User: How can a nanobody grip a helical surface where greasy leucines lie among charged and polar side chains? The target is an ANTAR domain-containing protein from Verrucomicrobiota.

Target: MTELEQLTALCARLGAEPAQAATMAAQLLKRAEQLAADRQIPRTEALAYLLNLVVQGRNGEVPPAFRPPSPEGGDKRG

Starting nanobody: DVQLQASGGGSVQAGGSLRLSCVASQNISTMVLLGWYRQVPGSQRERVALIVLPSTAYAGSVEGRFTISRDNAKNSIYLQMNNLKPEDSAVYYCRAMDSGSYWGQGTQVTVSS

Predicted starting complex, target first:
């Protein structure tokens, strides 16, 4: 199963109609590529960050024991 | 609701190896993210190794030493940890994500010098 197919299935499980799910999955991948380039982080890490936002943000606030990934560790890295 | 059971932690001397296992109560083939995280008391939980769809990513400090893998037939996620260092000592948590996010209970890894 391809990356796009897996993300399309996720979007559908989150409530999107099939045609909307494929479009949303493509936009998520495009956003991951933009974020990876902007923050100079691997695409995989950018995608993990966005997936966490989509899943956790829909169901509430990010748990206190978890923080989004950062290319430099945020202000802790400098 | 997916439940994750982590195991395989223990004590080992520096340079040694451990293999962590995480068994899911449901099929993991549809998960978009599988991972191992670790936490030292007083610090935030940090990413160690991820499978995000077909791709993997590792924290820089473990790259080349740790390998994440999955066995969909056994609903299991593994972390092979080689050349362990004292700074790898932590509680290790597995994670799986689909439309929800699920965490294991943690397994302690202690590396003595």
């Amino acid at each position: 199963m391809t990356e796009l197919e897996q993300l399309t299935a996720l979007c559908a499980r989150l409530g999107a109609e099939p045609a909307q799910a494929a479009t949303m999955a493509a936009q998520l991948l495009k956003r991951a590529e933009q974020l990876a380039a902007d923050r100079q982080i691997p695409r995989t890490e950018a995608l993990a960050y966005l997936l966490n936002l989509v899943v956790q943000g829909r169901n509430g606030e990010v748990p206190p024991a978890f923080r989004p990934p950062s290319p430099e560790g945020g202000d802790k890295r400098g | 609701d997916v439940q994750l059971q982590a195991s395989g932690g223990g004590s080992v001397q520096a340079g040694g190896s451990l293999r962590l296992s995480c068994v899911a109560s449901q099929n993991i083939s549809t998960m978009v993210l599988l991972g191992w995280y670790r936490q030292v008391p007083g610090s935030q939980r940090e990413r160690v190794a991820l499978i995000v769809l077909p791709s993997t990513a590792y924290a820089g400090s473990v790259e080349g030493r740790f390998t994440i893998s999955r066995d969909n037939a056994k609903n299991s996620i593994y972390l092979q940890m080689n050349n362990l260092k004292p700074e790898d000592s932590a509680v290790y948590y597995c994670r799986a994500m689909d439309s929800g996010s699920y965490w294991g209970q943690g397994t302690q890894v202690t590396v003595s010098s």

Expert: It has to cover the leucines while leaving polar groups with partners or water. Structures and outcomes here are computed rather than measured, with each effect judged by comparing predicted interfaces. Numbering is sequential along each chain. Substituted residues are always the binder's, and the residues they touch are the target's. Each variant is compared with the reference, the best design so far.

User: What about serine 55 to methionine in CDR2, with serine 99 to aspartate in CDR3? They touch Thr44 and Leu14, respectively.

Expert: The pair is expected to hurt, and yields no reliable pose. A charge beside Leu14 may be costly.

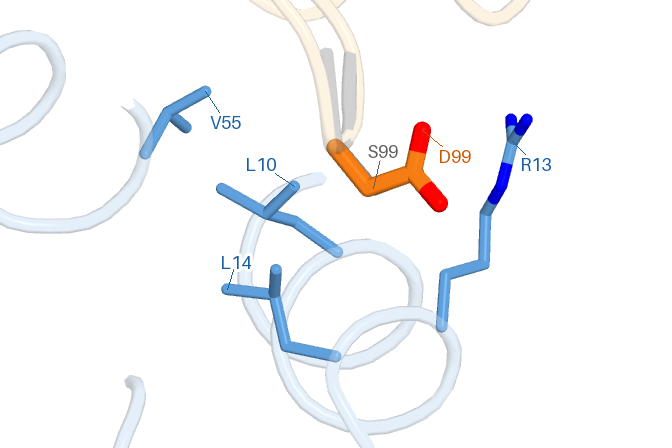
Serine 99 to aspartate, overlaid near Arg13 and Leu14, with old side chains gray, new ones orange and target residues blue. Dashes in these pictures mark polar contacts in a single prediction; the discussion ignores those that don't recur across predictions.

User: Leucine 50 to arginine and leucine 53 to isoleucine? The first grazes Ala48; the second lies against Glu3, Gln6 and Leu7.

Expert: This variant is inferior by the score. Its placement is uncertain, so either the added charge or the altered branching could be responsible.

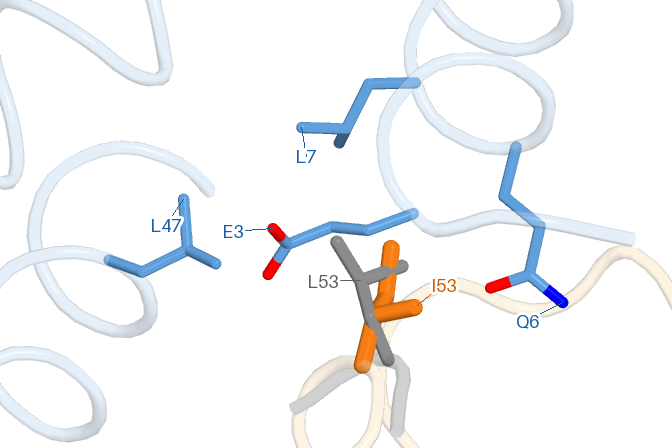
Leucine 53 to isoleucine, near Glu3, Gln6 and Leu7.

User: Methionine 97 to leucine and serine 99 to threonine? In CDR3, the methionine meets Leu51, Asn52 and Val55, and the serine Leu14.

Expert: Together they are predicted to stabilize the complex, and become part of the reference. Leu97 keeps Leu51 and Val55 but leaves Asn52, while Thr99 reaches Arg13 as well as Leu14. Leucine's lower flexibility and threonine's extra methyl may both suit this greasy patch.

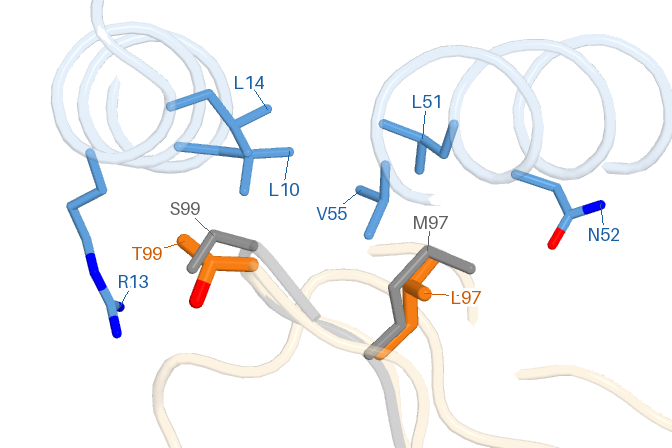
Methionine 97 to leucine and serine 99 to threonine, near Leu14, Leu51 and Val55.

User: Proline 54 to aspartate and serine 55 to tyrosine, where CDR2 meets Glu3 and Thr44?

Expert: They are predicted to be very damaging. No dependable pose emerges, but aspartate could repel Glu3, and tyrosine could crowd Thr44.

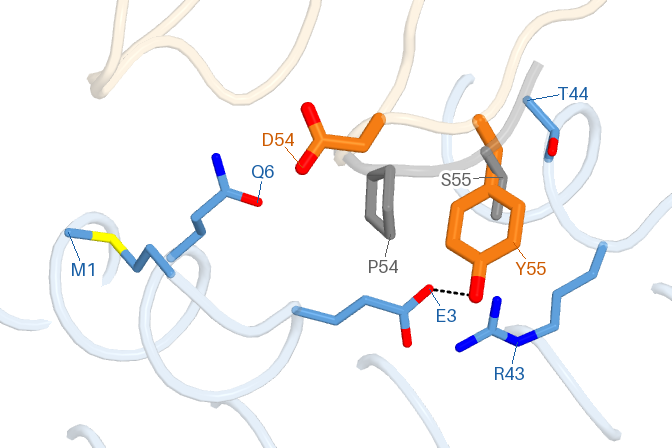
Proline 54 to aspartate and serine 55 to tyrosine, near Glu3 and Thr44.

User: Valine 52 to tyrosine alone? This CDR2 valine nestles among Thr44, Leu47 and Ala48.

Expert: It is expected to hurt badly, leaving the docking unresolved. The ring probably cannot fit a space that suits valine.

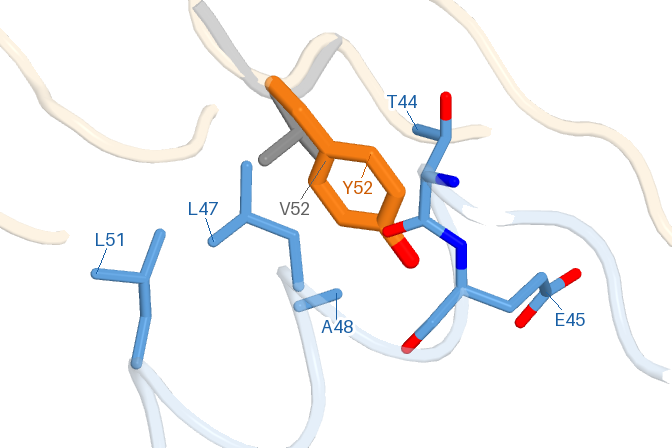
Valine 52 to tyrosine, overlaid near Thr44, Leu47 and Ala48.

User: Valine 32 to leucine in CDR1, plus leucine 97 to isoleucine? Both touch Leu51; the valine also meets Leu10, the leucine Val55.

Expert: The prediction is strong destabilization, with no trustworthy arrangement. Both stay hydrophobic, suggesting that shape matters around Leu51.

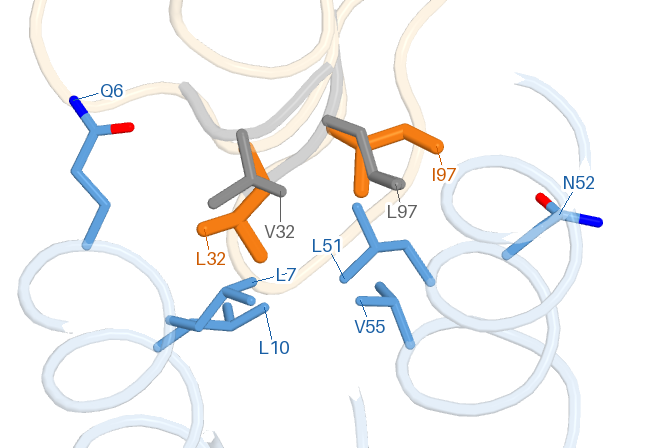
Valine 32 to leucine and leucine 97 to isoleucine, overlaid near Leu10 and Leu51.

User: Leucine 97 to asparagine and threonine 99 to serine? They cover Leu51 and Val55, and Arg13 and Leu14, respectively.

Expert: This is far inferior by the score. The pose is unclear, though both substitutions plausibly strip nonpolar cover from the target.

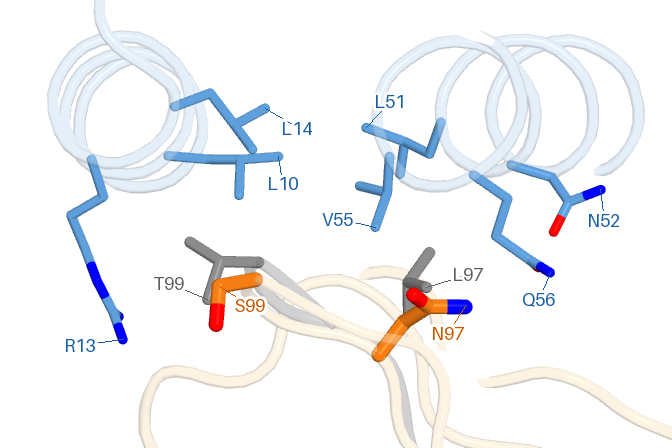
Leucine 97 to asparagine and threonine 99 to serine, overlaid near Leu14 and Leu51.

User: Valine 52 to asparagine, with threonine 56 to alanine? The valine contacts Thr44, Leu47 and Ala48; the threonine only brushes Thr44.

Expert: Heavy damage is predicted, and the binder finds no settled position. Burying an amide in valine's place is a likely cost.

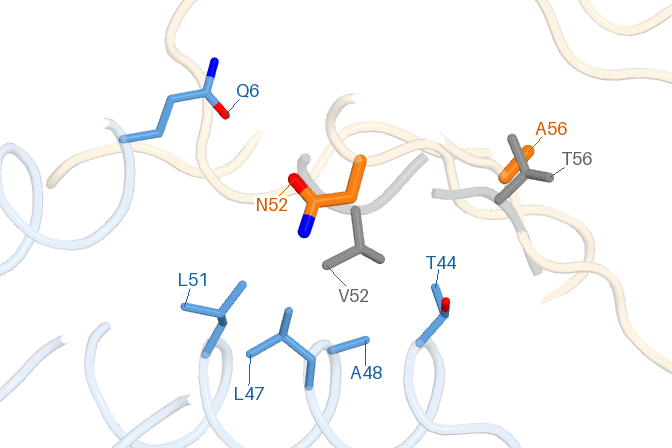
Valine 52 to asparagine and threonine 56 to alanine, overlaid near Thr44 and Leu47.

User: Leucine 53 to tryptophan and serine 55 to glycine? The leucine rests on Glu3, Gln6 and Leu7, the serine on Thr44.

Expert: They are predicted to destabilize the complex severely. Contacts cannot be assigned; tryptophan may be too bulky, or glycine may loosen the loop.

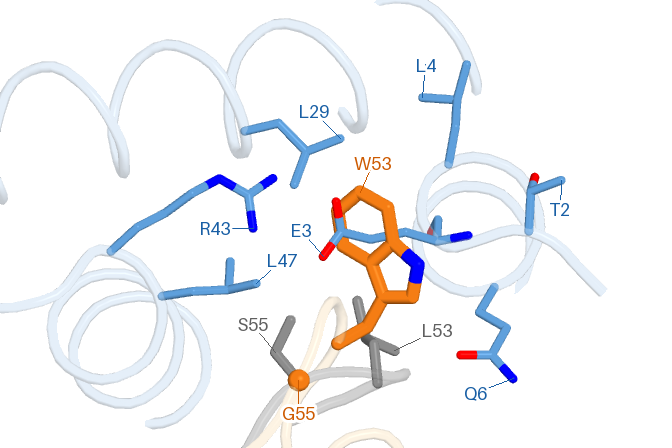
Leucine 53 to tryptophan and serine 55 to glycine, overlaid near Glu3, Gln6 and Leu47.

User: Serine 55 to threonine, beside Thr44, with leucine 97 to phenylalanine, over Leu51 and Val55?

Expert: These are expected to hurt greatly. With no credible pose, an oversized ring at 97 is only one possible cause.

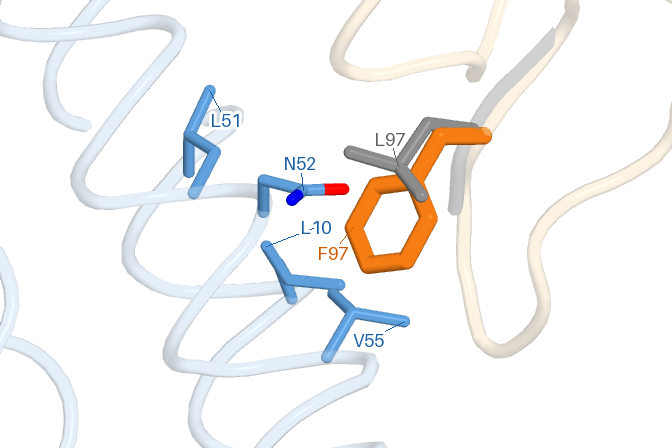
Leucine 97 to phenylalanine, overlaid near Leu51 and Val55.

User: Leucine 97 to serine and aspartate 98 to threonine? The leucine covers Leu51 and Val55, and the aspartate forms a salt bridge with Arg13.

Expert: By the score, this variant is much inferior. Its geometry is uncertain, but it presumably sacrifices both nonpolar contact and charge pairing.

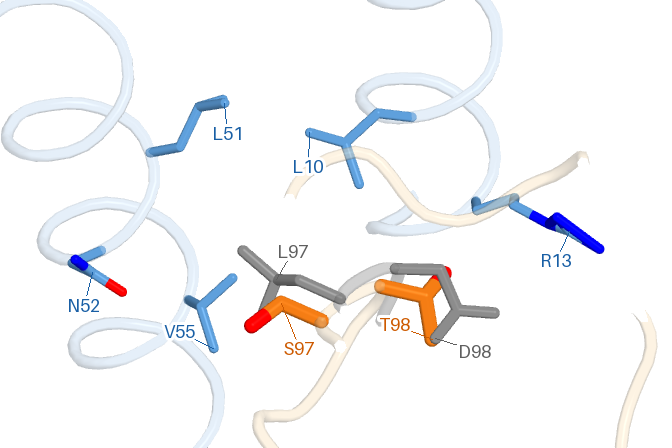
Leucine 97 to serine and aspartate 98 to threonine, near Arg13 and Leu51.

User: Valine 52 to tryptophan and aspartate 98 to isoleucine? One sits against Thr44, Leu47 and Ala48; the other pairs with Arg13.

Expert: The combination is predicted to be highly damaging, without a convincing pose. Like tyrosine, tryptophan probably overfills position 52, and isoleucine cannot form a salt bridge.

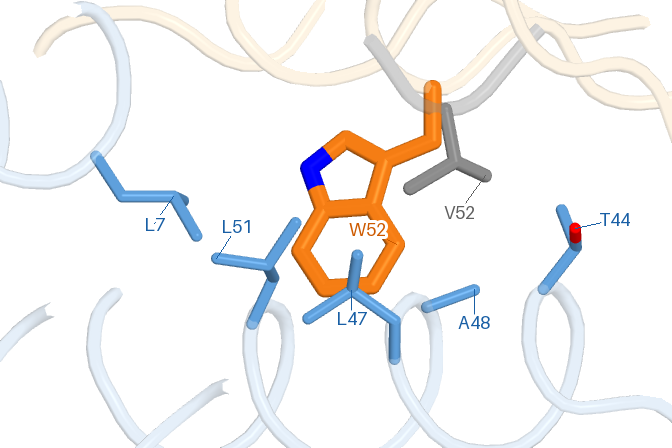
Valine 52 to tryptophan, overlaid near Thr44, Leu47 and Ala48.

User: Leucine 53 to lysine, by Glu3, Gln6 and Leu7, with serine 55 to threonine, by Thr44?

Expert: Substantial destabilization is predicted, and placement is unreliable. Lysine might pair with Glu3 yet suit Leu7 poorly; threonine remains a suspect too.

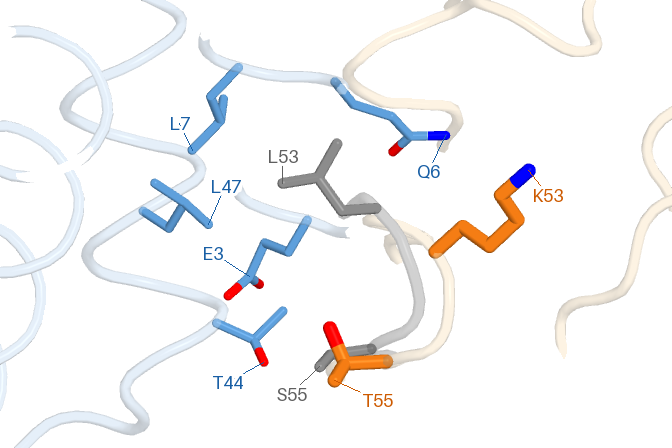
Leucine 53 to lysine and serine 55 to threonine, overlaid near Glu3, Leu7 and Thr44.

User: Threonine 30 to serine in CDR1, and threonine 99 to aspartate? The first skims Arg13; the second presses against Arg13 and Leu14.

Expert: This is expected to hurt. Ser30 still skims Arg13, and binder Leu53 gains Leu47, but Asp99 only grazes Arg13, Leu14 and Val55. Lost packing at 99 seems the likelier cause.

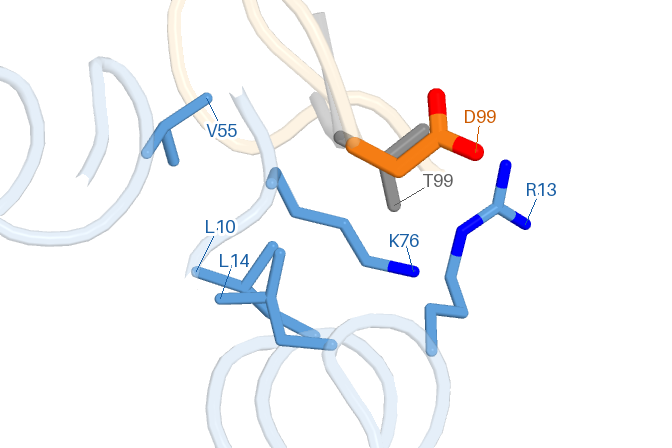
Threonine 99 to aspartate, near Arg13, Leu14 and Val55.

User: Serine 55 to asparagine and tyrosine 58 to tryptophan? The serine touches Thr44, while the tyrosine hardly reaches Glu45.

Expert: They score as far inferior. No clear pose results, and the old contacts do not explain why.

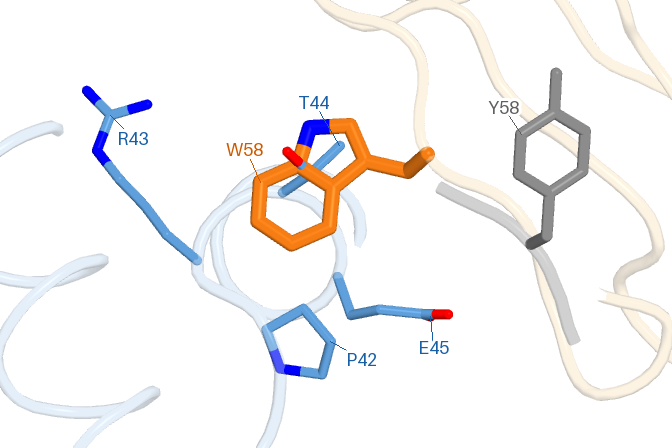
Tyrosine 58 to tryptophan, overlaid near Thr44 and Glu45.

User: Leucine 34 to methionine and alanine 57 to glutamate? The CDR1 leucine has no steady partner; the CDR2 alanine meets Thr44 and Glu45.

Expert: The pair is expected to hurt considerably. The docking is undetermined, though repulsion from Glu45 is plausible.

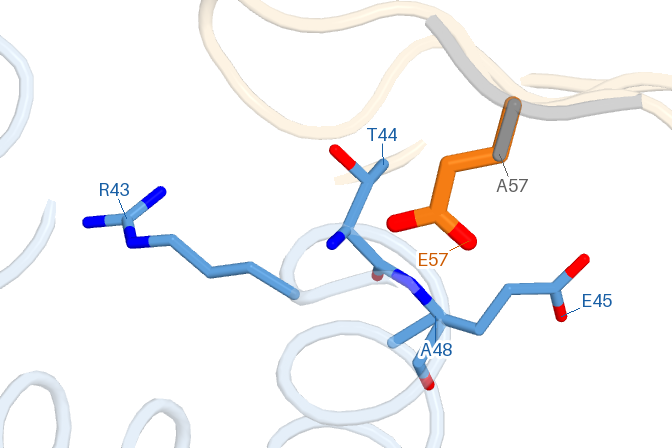
Alanine 57 to glutamate, overlaid near Thr44 and Glu45.

User: Alanine 57 to tryptophan, at Thr44 and Glu45, with glycine 100 to arginine, which in CDR3 just brushes Val55?

Expert: This variant is predicted to be advantageous and becomes the reference. Trp57 spreads across Pro42, Thr44 and Glu45 and hydrogen-bonds to Glu45. Arg100 only brushes Val55, and binder Asp98 loses its salt bridge to Arg13. The broad ring probably supplies the gain, although it is not tested alone.

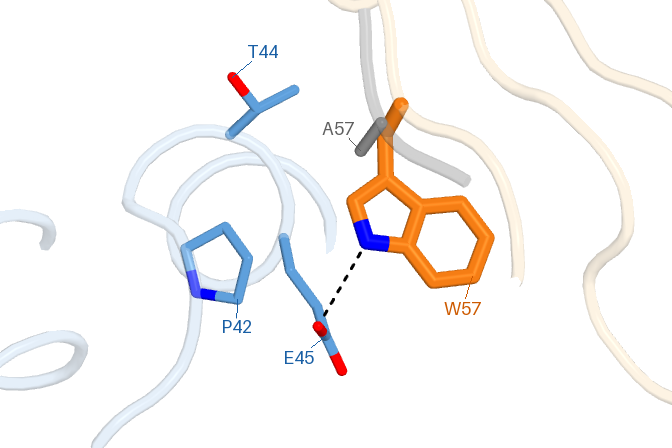
Alanine 57 to tryptophan, near Pro42, Thr44 and Glu45.

User: Threonine 30 to serine by itself? The threonine now has a backbone hydrogen bond with Arg13.

Expert: It is predicted to be tolerated, scoring about the same, so the reference keeps threonine. Ser30 only grazes Arg13, suggesting that bond matters little and that Asp99 explains the earlier paired loss.

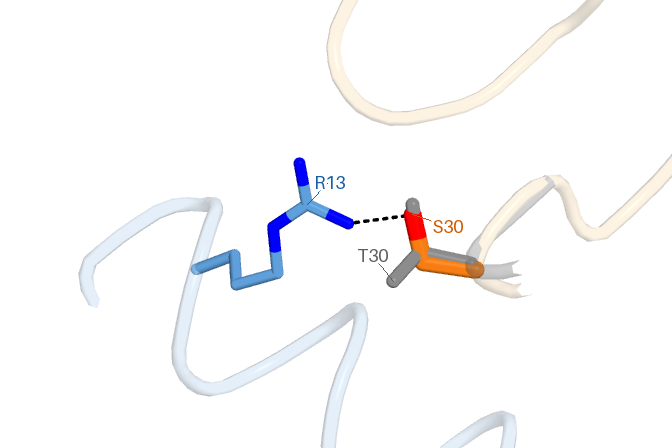
Threonine 30 to serine near Arg13, with the old binder overlaid on the new pose.

User: Proline 54 to glutamine? The proline leans on Glu3.

Expert: It is expected to help greatly and is carried forward. Gln54 keeps Glu3 and hydrogen-bonds to Gln6 and the backbone of Met1, while binder Leu53 gains Leu47. A long, neutral amide apparently reaches partners that proline cannot, without bringing negative charge to Glu3.

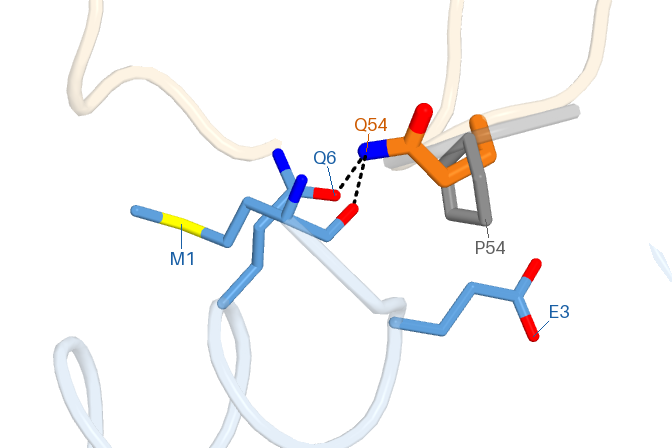
Proline 54 to glutamine, near Met1, Glu3 and Gln6.

User: Which design is best overall?

Expert: The one carrying Gln54, Trp57, Leu97, Thr99 and Arg100. It is far superior to the start by the score, with a confidently predicted interface.

Final nanobody: DVQLQASGGGSVQAGGSLRLSCVASQNISTMVLLGWYRQVPGSQRERVALIVLQSTWYAGSVEGRFTISRDNAKNSIYLQMNNLKPEDSAVYYCRALDTRSYWGQGTQVTVSS

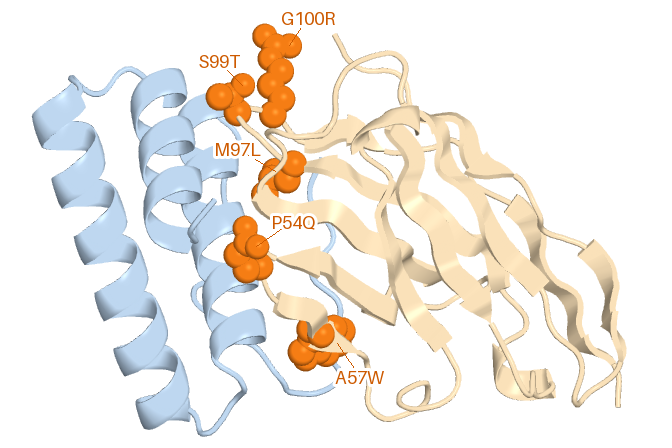
The final complex, with the target pale blue, the binder pale orange and changed side chains as orange spheres.

User: What does this target want from a binder?

Expert: The predictions favor closely fitting aliphatic side chains on the helices: binder Val32 and Leu97 around target Leu51, Val52 against Leu47 and Ala48, Leu53 against Leu7, and Thr99 against Leu14. Around these, they favor a neutral amide at 54, a small serine at 55 and tryptophan at 57. Binder Arg47, in the framework, keeps its salt bridge to target Glu45, and Arg95 its hydrogen bond to Asn52, though neither is varied. The salt bridge from binder Asp98 appears dispensable.

They disfavor aromatic or polar replacements at 52 and 97, replacing Leu53, and acidic side chains at 54, 57 or 99. Most of these warnings come from paired substitutions, so individual blame remains an inference.